A binder for the chaperone modulatory protein CbpM of Betaproteobacteria has to cover a largely helical surface where aliphatic side chains and tyrosines lie among charged groups. The chemical problem is to bury the nonpolar parts without crowding them, while leaving polar groups with partners or access to water.

Target sequence: MLLASQLTIPTKEATMQSSPFIELNEVAQLCQLDQEDLKELLDYGTIPVVASDSDDVCIPSTSLEALQKASQIRRDYALDLFTMAILVNYLERISELERTNSKLRDEVAQCSN

Starting 70-residue minibinder: SPPEEEILAEQLFIILKELLKALIAAHKDNPDKLEKIVKVAVDIIRDRLGDPKITEDELQDIFEKFLKSQ

A model of the two together, with the target as the first chain:
Amino acid sequence: MLLASQLTIPTKEATMQSSPFIELNEVAQLCQLDQEDLKELLDYGTIPVVASDSDDVCIPSTSLEALQKASQIRRDYALDLFTMAILVNYLERISELERTNSKLRDEVAQCSN
Amino acid sequence: SPPEEEILAEQLFIILKELLKALIAAHKDNPDKLEKIVKVAVDIIRDRLGDPKITEDELQDIFEKFLKSQ
Repeated sequence: MLLASQLTIPTKEATMQSSPFIELNEVAQLCQLDQEDLKELLDYGTIPVVASDSDDVCIPSTSLEALQKASQIRRDYALDLFTMAILVNYLERISELERTNSKLRDEVAQCSN
Repeated sequence: SPPEEEILAEQLFIILKELLKALIAAHKDNPDKLEKIVKVAVDIIRDRLGDPKITEDELQDIFEKFLKSQ
């Protein structure tokens, strides 16, 4: 058994619709982005936005991981927002693929082969 | 039958190559930034693949084409 195989994947049943969206103020805080920078980033159209019942603008919670990672890379390398938008687009696709791969890996482990 | 894990890894590799190409294209006219951008792309690829499908020769070829375009 690999010592680095300690998994810290939070397993929460998030298939319900009651909590799949995050308001932009919270997104800006969690991603360490100014709200004006976040607005400019969203204008590039790489992240879907939805209006909530309270007229607040939200994004899907599944986009948060890609945004946080892209924001960290942007800060680490002093990138502009257009470059960050490119990162977000591809990191969202990678994140979806990794979720599918994680589910498959769990099924193989359960088969005990 | 081929393992599904290998198919998913191929799809990840395709996405990462497209990311590398997109980043290079976006900065082809900024040579001071492009070296940094290639490093960003390489770091993302190595982080996500663990055992990257992109060979050192492929990375060197992409980088050489960028340098010649300056």

The binder met the site with two helices and the loop between them. All structures and binding changes here were computed, not measured. Each mutant was made from the baseline, the best design up to that point. Mutations are always in the binder, and every residue cited from Lys69 upward is the target's.

## Mutant 1: L19I

Leu19, in the binder's first helix, rested against the target's Tyr90. Given L19I, the binder was predicted to bind far worse. No reliable bound arrangement emerged, so the contacts offered no explanation, though isoleucine's branch next to the backbone may have fitted poorly.

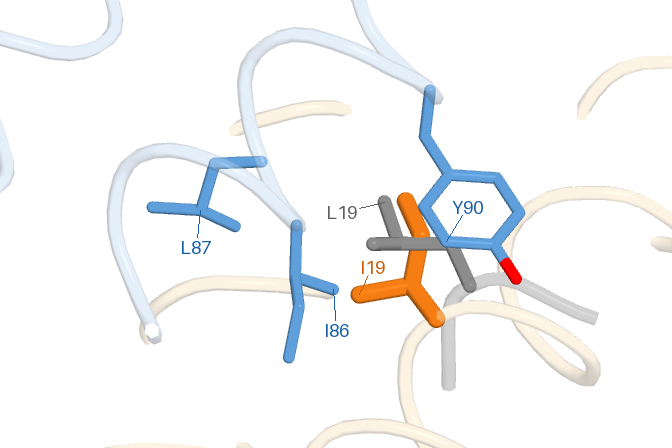
L19I near Ile86, Leu87 and Tyr90, with the old side chain gray, the new one orange and target residues blue. These views use one predicted model apiece and draw its polar contacts as dashes; some don't hold up in repeat predictions, and the text doesn't count them.

## Mutant 2: L8F and L19M

In the first helix, Leu8 touched the target's Leu97 and Asn101, and Leu19 touched Tyr90. The binder with L8F and L19M outbound the baseline in the prediction, and both mutations were carried forward. Phe8 additionally reached Glu98, Met19 kept Tyr90, and binder Glu18 gained a salt bridge to Arg93. A broader ring or a more flexible chain could have improved the fit, but their contributions were not separated.

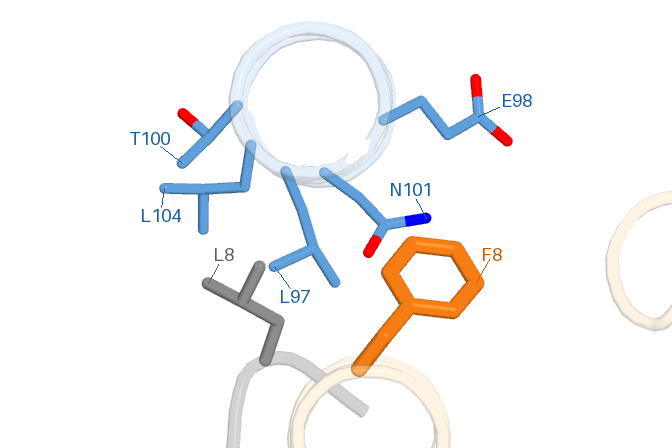
L8F with target Leu97, Glu98, Asn101 and Leu104.

## Mutant 3: Q11F and L12T

Gln11 and Leu12 of the first helix lay against the target's Leu97 and Ile94, respectively. Together, Q11F and L12T left computed binding about level. Both new residues kept those partners. Phe8 traded Glu98 for Thr100 and Leu104, and the Glu18 salt bridge disappeared, so gains and losses may have cancelled.

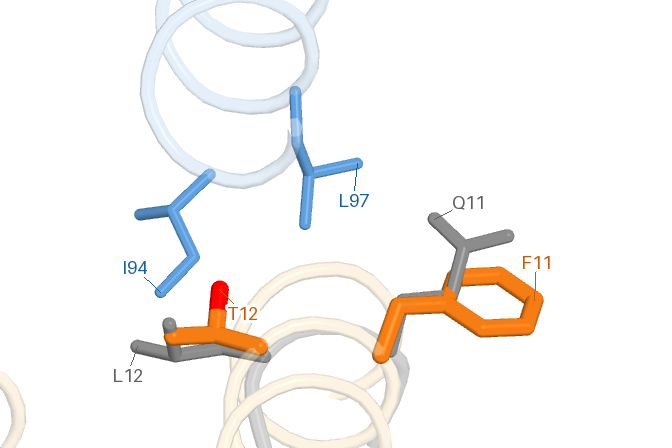
Q11F and L12T with target Ile94 and Leu97.

## Mutant 4: F8Q and V40A

Phe8 covered the target's Leu97, Glu98 and Asn101, while Val40, in the second helix, touched Ile73, Tyr77 and Leu87. The F8Q/V40A mutant looked like a worse binder in the model. Gln8 hydrogen-bonded to Asn101 but lost Glu98, Ala40 retained only Tyr77, and binder Lys36 left Tyr77. The new polar contact probably could not repay the lost nonpolar burial.

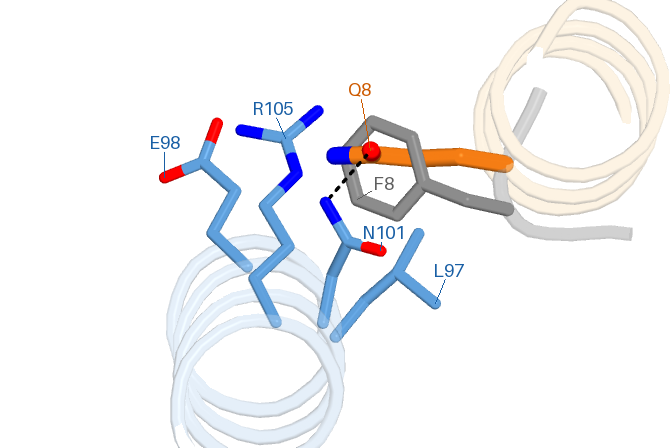
F8Q with target Leu97, Glu98, Asn101 and Arg105.

## Mutant 5: V40I

Val40, among the target's Ile73, Tyr77 and Leu87, was next mutated alone. The predicted effect of V40I was weaker binding. Ile40 kept Tyr77 but exchanged Ile73 and Leu87 for Leu79, suggesting that the extra carbon did not fit where valine had sat.

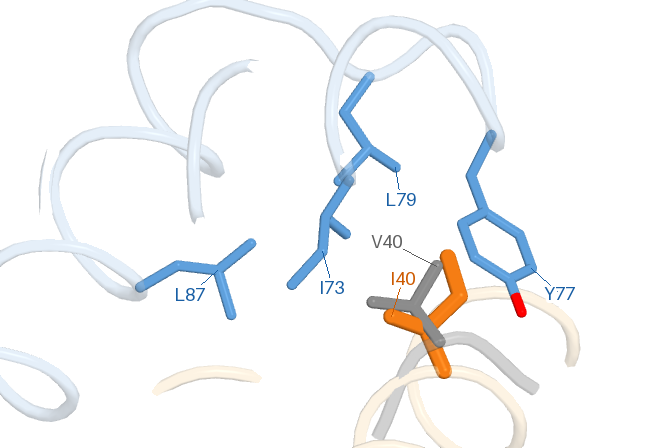
V40I with target Ile73, Tyr77, Leu79 and Leu87.

## Mutant 6: F8L and L23M

Phe8 lay across the target's Leu97, Glu98 and Asn101, and Leu23, late in the first helix, met Ile86 and Leu87. With F8L and L23M, the binder was expected to bind less readily. Leu8 lost Glu98 and Met23 lost Ile86. Either loss could have been responsible.

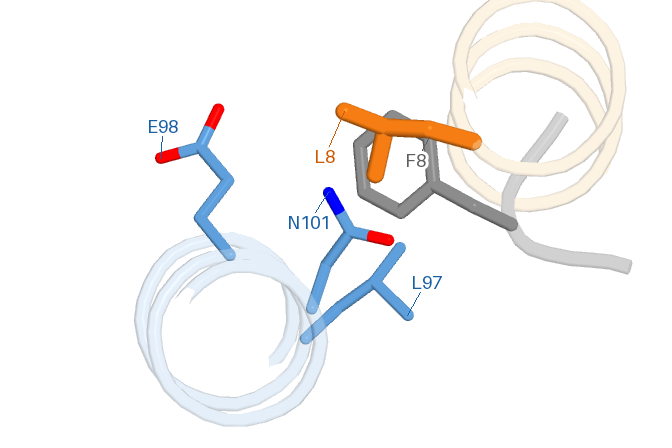
F8L with target Leu97, Glu98 and Asn101.

## Mutant 7: E18M

Glu18, in the first helix, touched the target's Tyr90 and formed a salt bridge with Arg93. Given E18M, the binder was predicted to bind about as well as before. Met18 kept Tyr90 without the bridge, which suggests that the charge pair was worth little or that nonpolar contact replaced it.

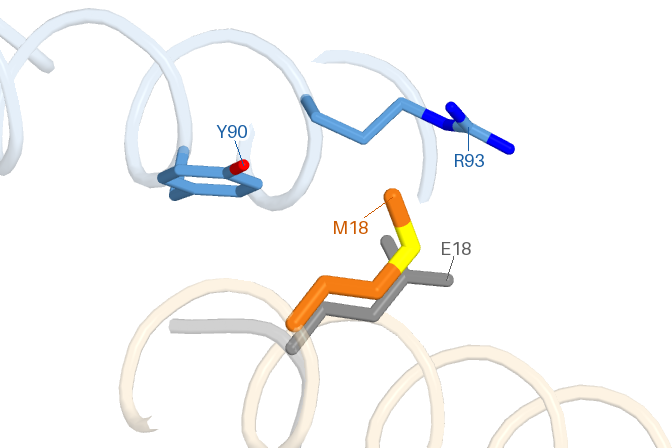
E18M with target Tyr90 and Arg93.

## Mutant 8: I44Y

Ile44, in the second helix, rested on the target's Ile73. The binder with I44Y underperformed the baseline in the model. Tyr44 met Lys69 and Leu91 instead, and binder Lys36 lost its hydrogen bond to the Tyr77 backbone. Binder Val40 and Arg48 also shed contacts, as though the ring had displaced the helix.

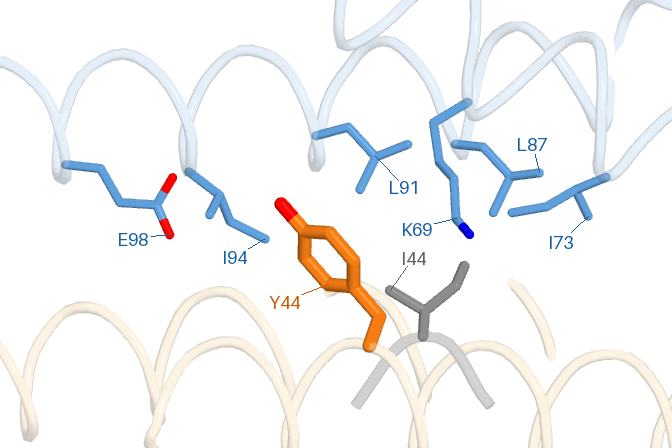
I44Y with target Lys69, Ile73, Leu91 and Ile94.

## Mutant 9: K39I

Lys39, in the second helix, only grazed the target's Tyr77. K39I moved predicted binding neither up nor down. Ile39 was equally peripheral, and so probably buried little. Elsewhere, binder Lys33 gained a salt bridge to Asp80, while Val40 lost Ile73 and Leu87.

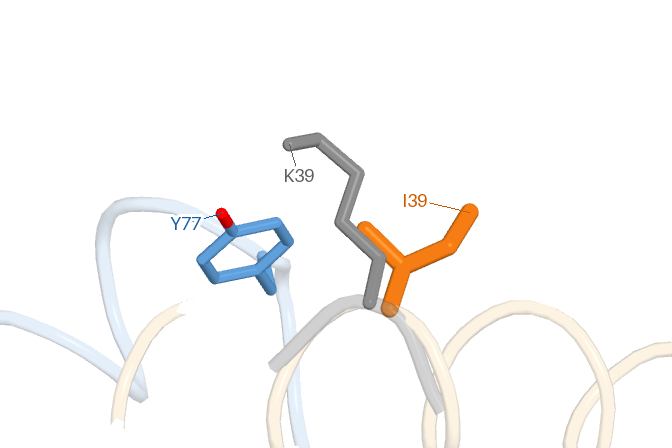
K39I with target Tyr77.

## Mutant 10: I15V

Ile15, midway along the first helix, contacted the target's Tyr90, Arg93 and Ile94. In the model, the I15V mutant looked neither better nor worse than the baseline. Val15 exchanged Tyr90 for Leu97, apparently preserving enough nonpolar contact despite its smaller size.

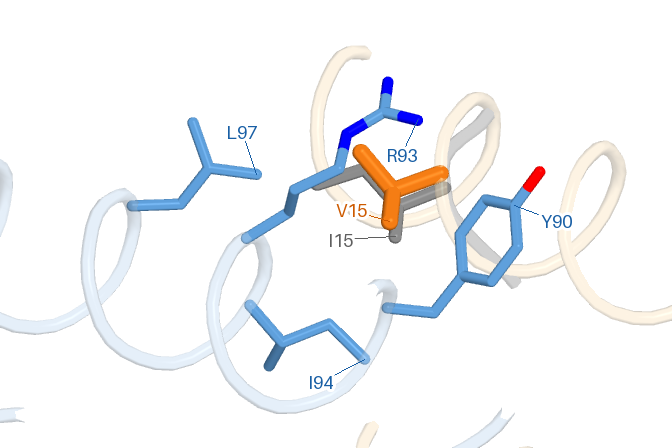
I15V with target Tyr90, Arg93, Ile94 and Leu97.

## Mutant 11: I44M

Ile44, the neighbor of the target's Ile73, was changed to methionine. The computed effect of I44M was weaker binding. Met44 kept Ile73 and reached Leu91, but Lys36 again lost its bond to the Tyr77 backbone. Even a flexible chain seemed to unsettle the helix when it extended farther than isoleucine.

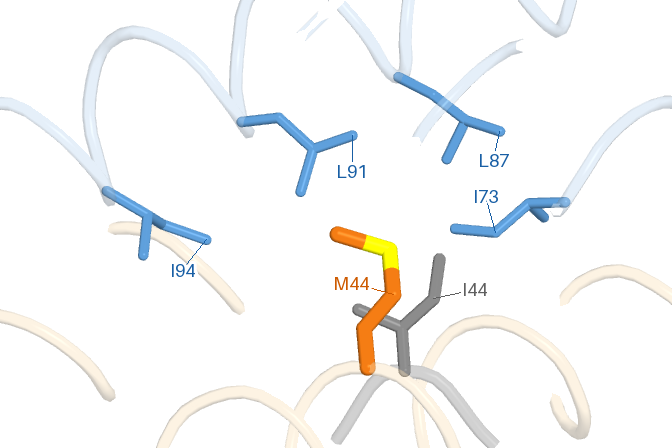
I44M with target Ile73, Leu87, Leu91 and Ile94.

## Mutant 12: K36Q and I44F

In the second helix, Lys36 touched the target's Tyr77 and hydrogen-bonded to its backbone, while Ile44 touched Ile73. With K36Q and I44F, the binder was expected to bind less readily. Gln36 preserved the lysine's contacts, but Phe44 left Ile73 for Leu91 and Ile94. The earlier results at position 44 made the ring the likelier cause, though it was not tested alone.

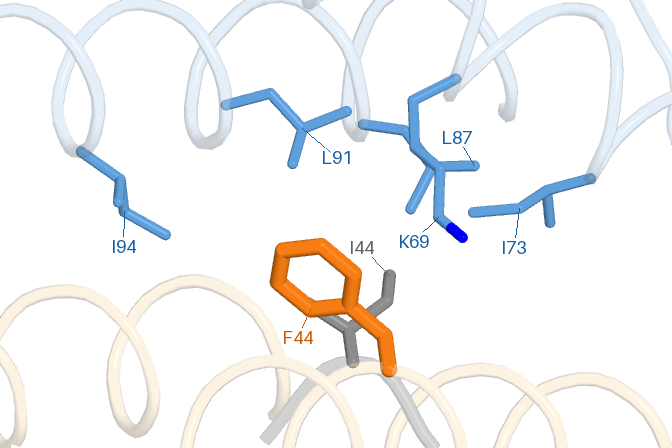
I44F with target Ile73, Leu91 and Ile94.

## Mutant 13: I15T and H27Y

Ile15 touched the target's Tyr90, Arg93 and Ile94, and His27, in the binder's loop, hydrogen-bonded to Thr83. Given I15T and H27Y, the binder was predicted to bind about the same. Thr15 lost Tyr90, while Tyr27 hydrogen-bonded to both Asp80 and Thr83. A gain in the loop may have masked a loss in the helix.

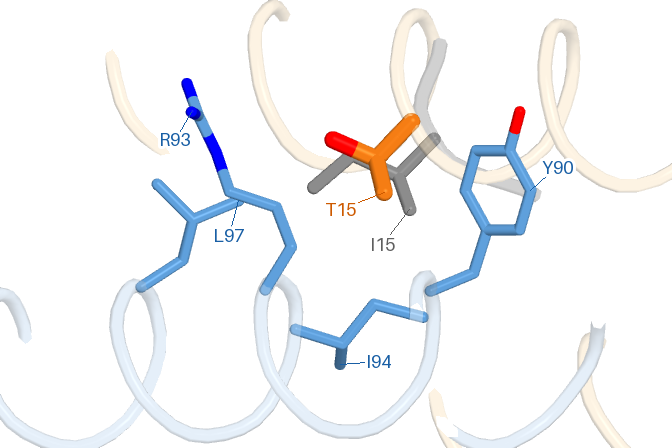
I15T with target Tyr90, Arg93, Ile94 and Leu97.

## Mutant 14: L23V

Leu23 lay against the target's Ile86 and Leu87. The binder with L23V outbound the baseline by a large predicted margin and became the new baseline. Val23 kept only Ile86, but binder Ala26 reached Phe82, His27 bonded to Asp80, and Ile15 added Leu97. The shorter side chain may have let the first helix settle more snugly, outweighing second-helix contacts lost at Lys36 and Val40.

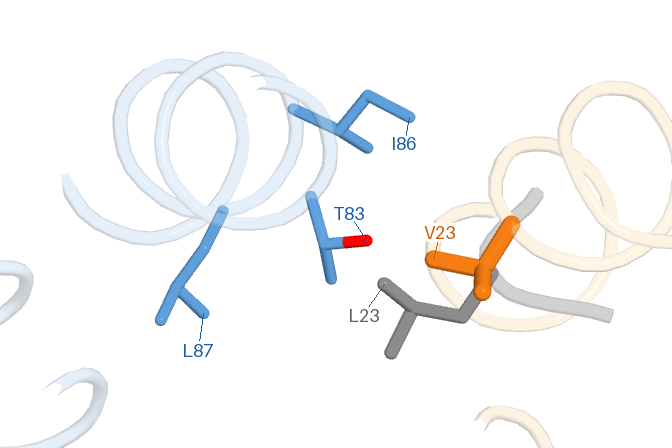
L23V with target Thr83, Ile86 and Leu87.

## Mutant 15: E18D and V40I

Glu18 now touched the target's Tyr90, and Val40 touched Ile73 and Tyr77. Together, E18D and V40I pushed computed binding sharply downward. The model found no dependable complex to inspect. V40I had been unfavorable before, and aspartate is shorter and a poorer helix former than glutamate, so both may have contributed.

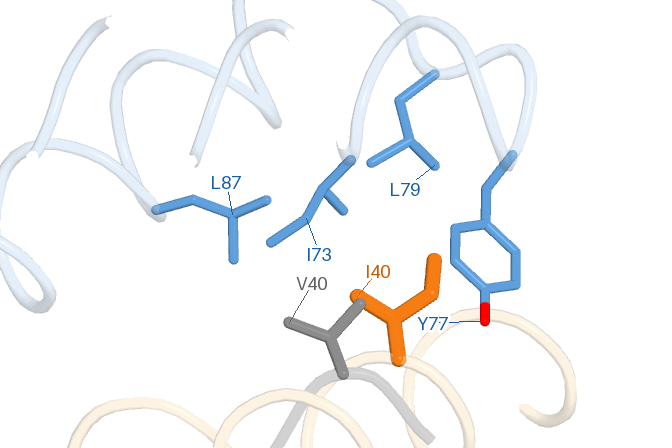
V40I with target Ile73, Tyr77, Leu79 and Leu87.

## Mutant 16: E5R

Glu5, near the start of the first helix, formed a salt bridge with the target's Arg105. The E5R mutant looked like a far worse binder in the model. Arg5 found no lasting partner, and His27 lost its bond to Asp80. The charge reversal presumably turned attraction to Arg105 into repulsion.

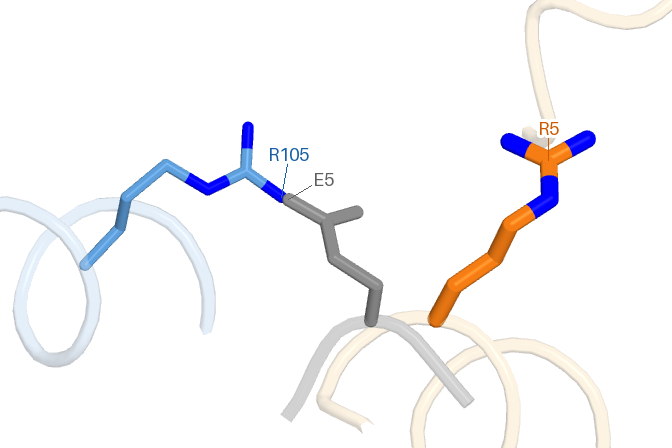
E5R with target Arg105.

## Mutant 17: I15T

Ile15 now contacted the target's Tyr90, Arg93, Ile94 and Leu97. The predicted effect of I15T alone was much weaker binding. The binder could not be placed reliably, leaving no contacts to explain the loss. A hydroxyl may be costly in this largely nonpolar patch; its earlier tolerance could have depended on Tyr27, or on a different fit with Leu23.

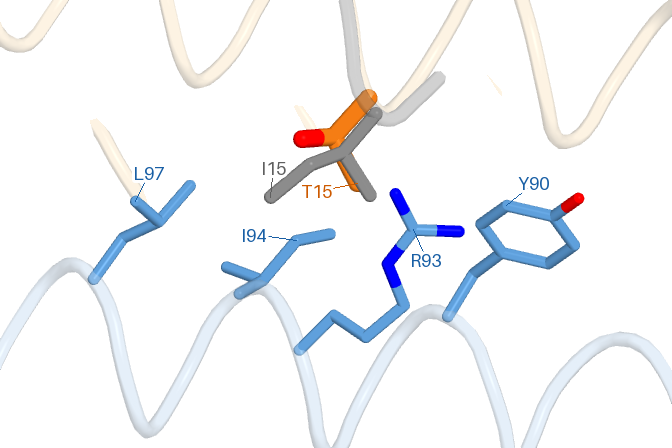
I15T with target Tyr90, Arg93, Ile94 and Leu97.

## What the target wants

The best design was mutant 14, which carried L8F, L19M and L23V and was predicted to bind far better than the starting design.

Final sequence: SPPEEEIFAEQLFIILKEMLKAVIAAHKDNPDKLEKIVKVAVDIIRDRLGDPKITEDELQDIFEKFLKSQ

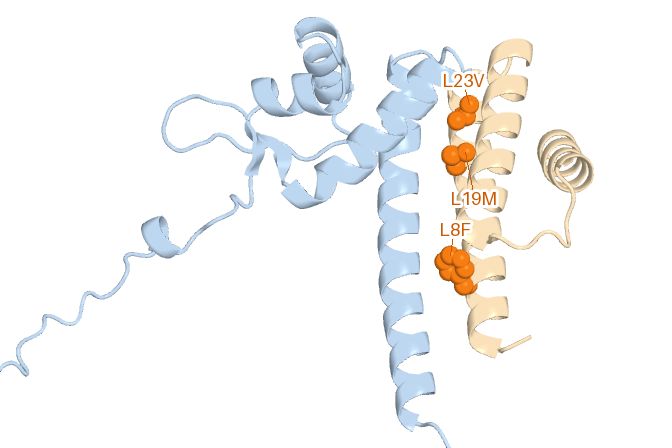
The final complex, with the target pale blue, the binder pale orange and the side chains changed from the start as orange spheres.

The predictions favored a nonpolar face on the binder's first helix: Phe8 against the target's Leu97 and Asn101, isoleucine or possibly valine at 15 against Ile94, Met19 against Tyr90, and a compact Val23 against Ile86. Phe8 and Met19 were supported only as a pair. On the second helix, they favored keeping Val40 against Ile73 and Tyr77, and leaving Ile44 unenlarged.

Polar contacts bordered this face. An acid at binder position 5, opposite Arg105, had the clearest support. The final model also paired binder His27 with Asp80 and Thr83, Lys33 with Asp80, Asp43 with Tyr77, and Arg48 with Glu98, although their individual worth was not established. Methionine at 18 and isoleucine at 39 were tolerated on an earlier baseline, without predicted benefit.

The predictions argued against a positive charge at 5, threonine alone at 15, isoleucine at 19 or 40, and longer or aromatic side chains at 44. They favored side chains that fitted the available space over ones that merely added nonpolar bulk.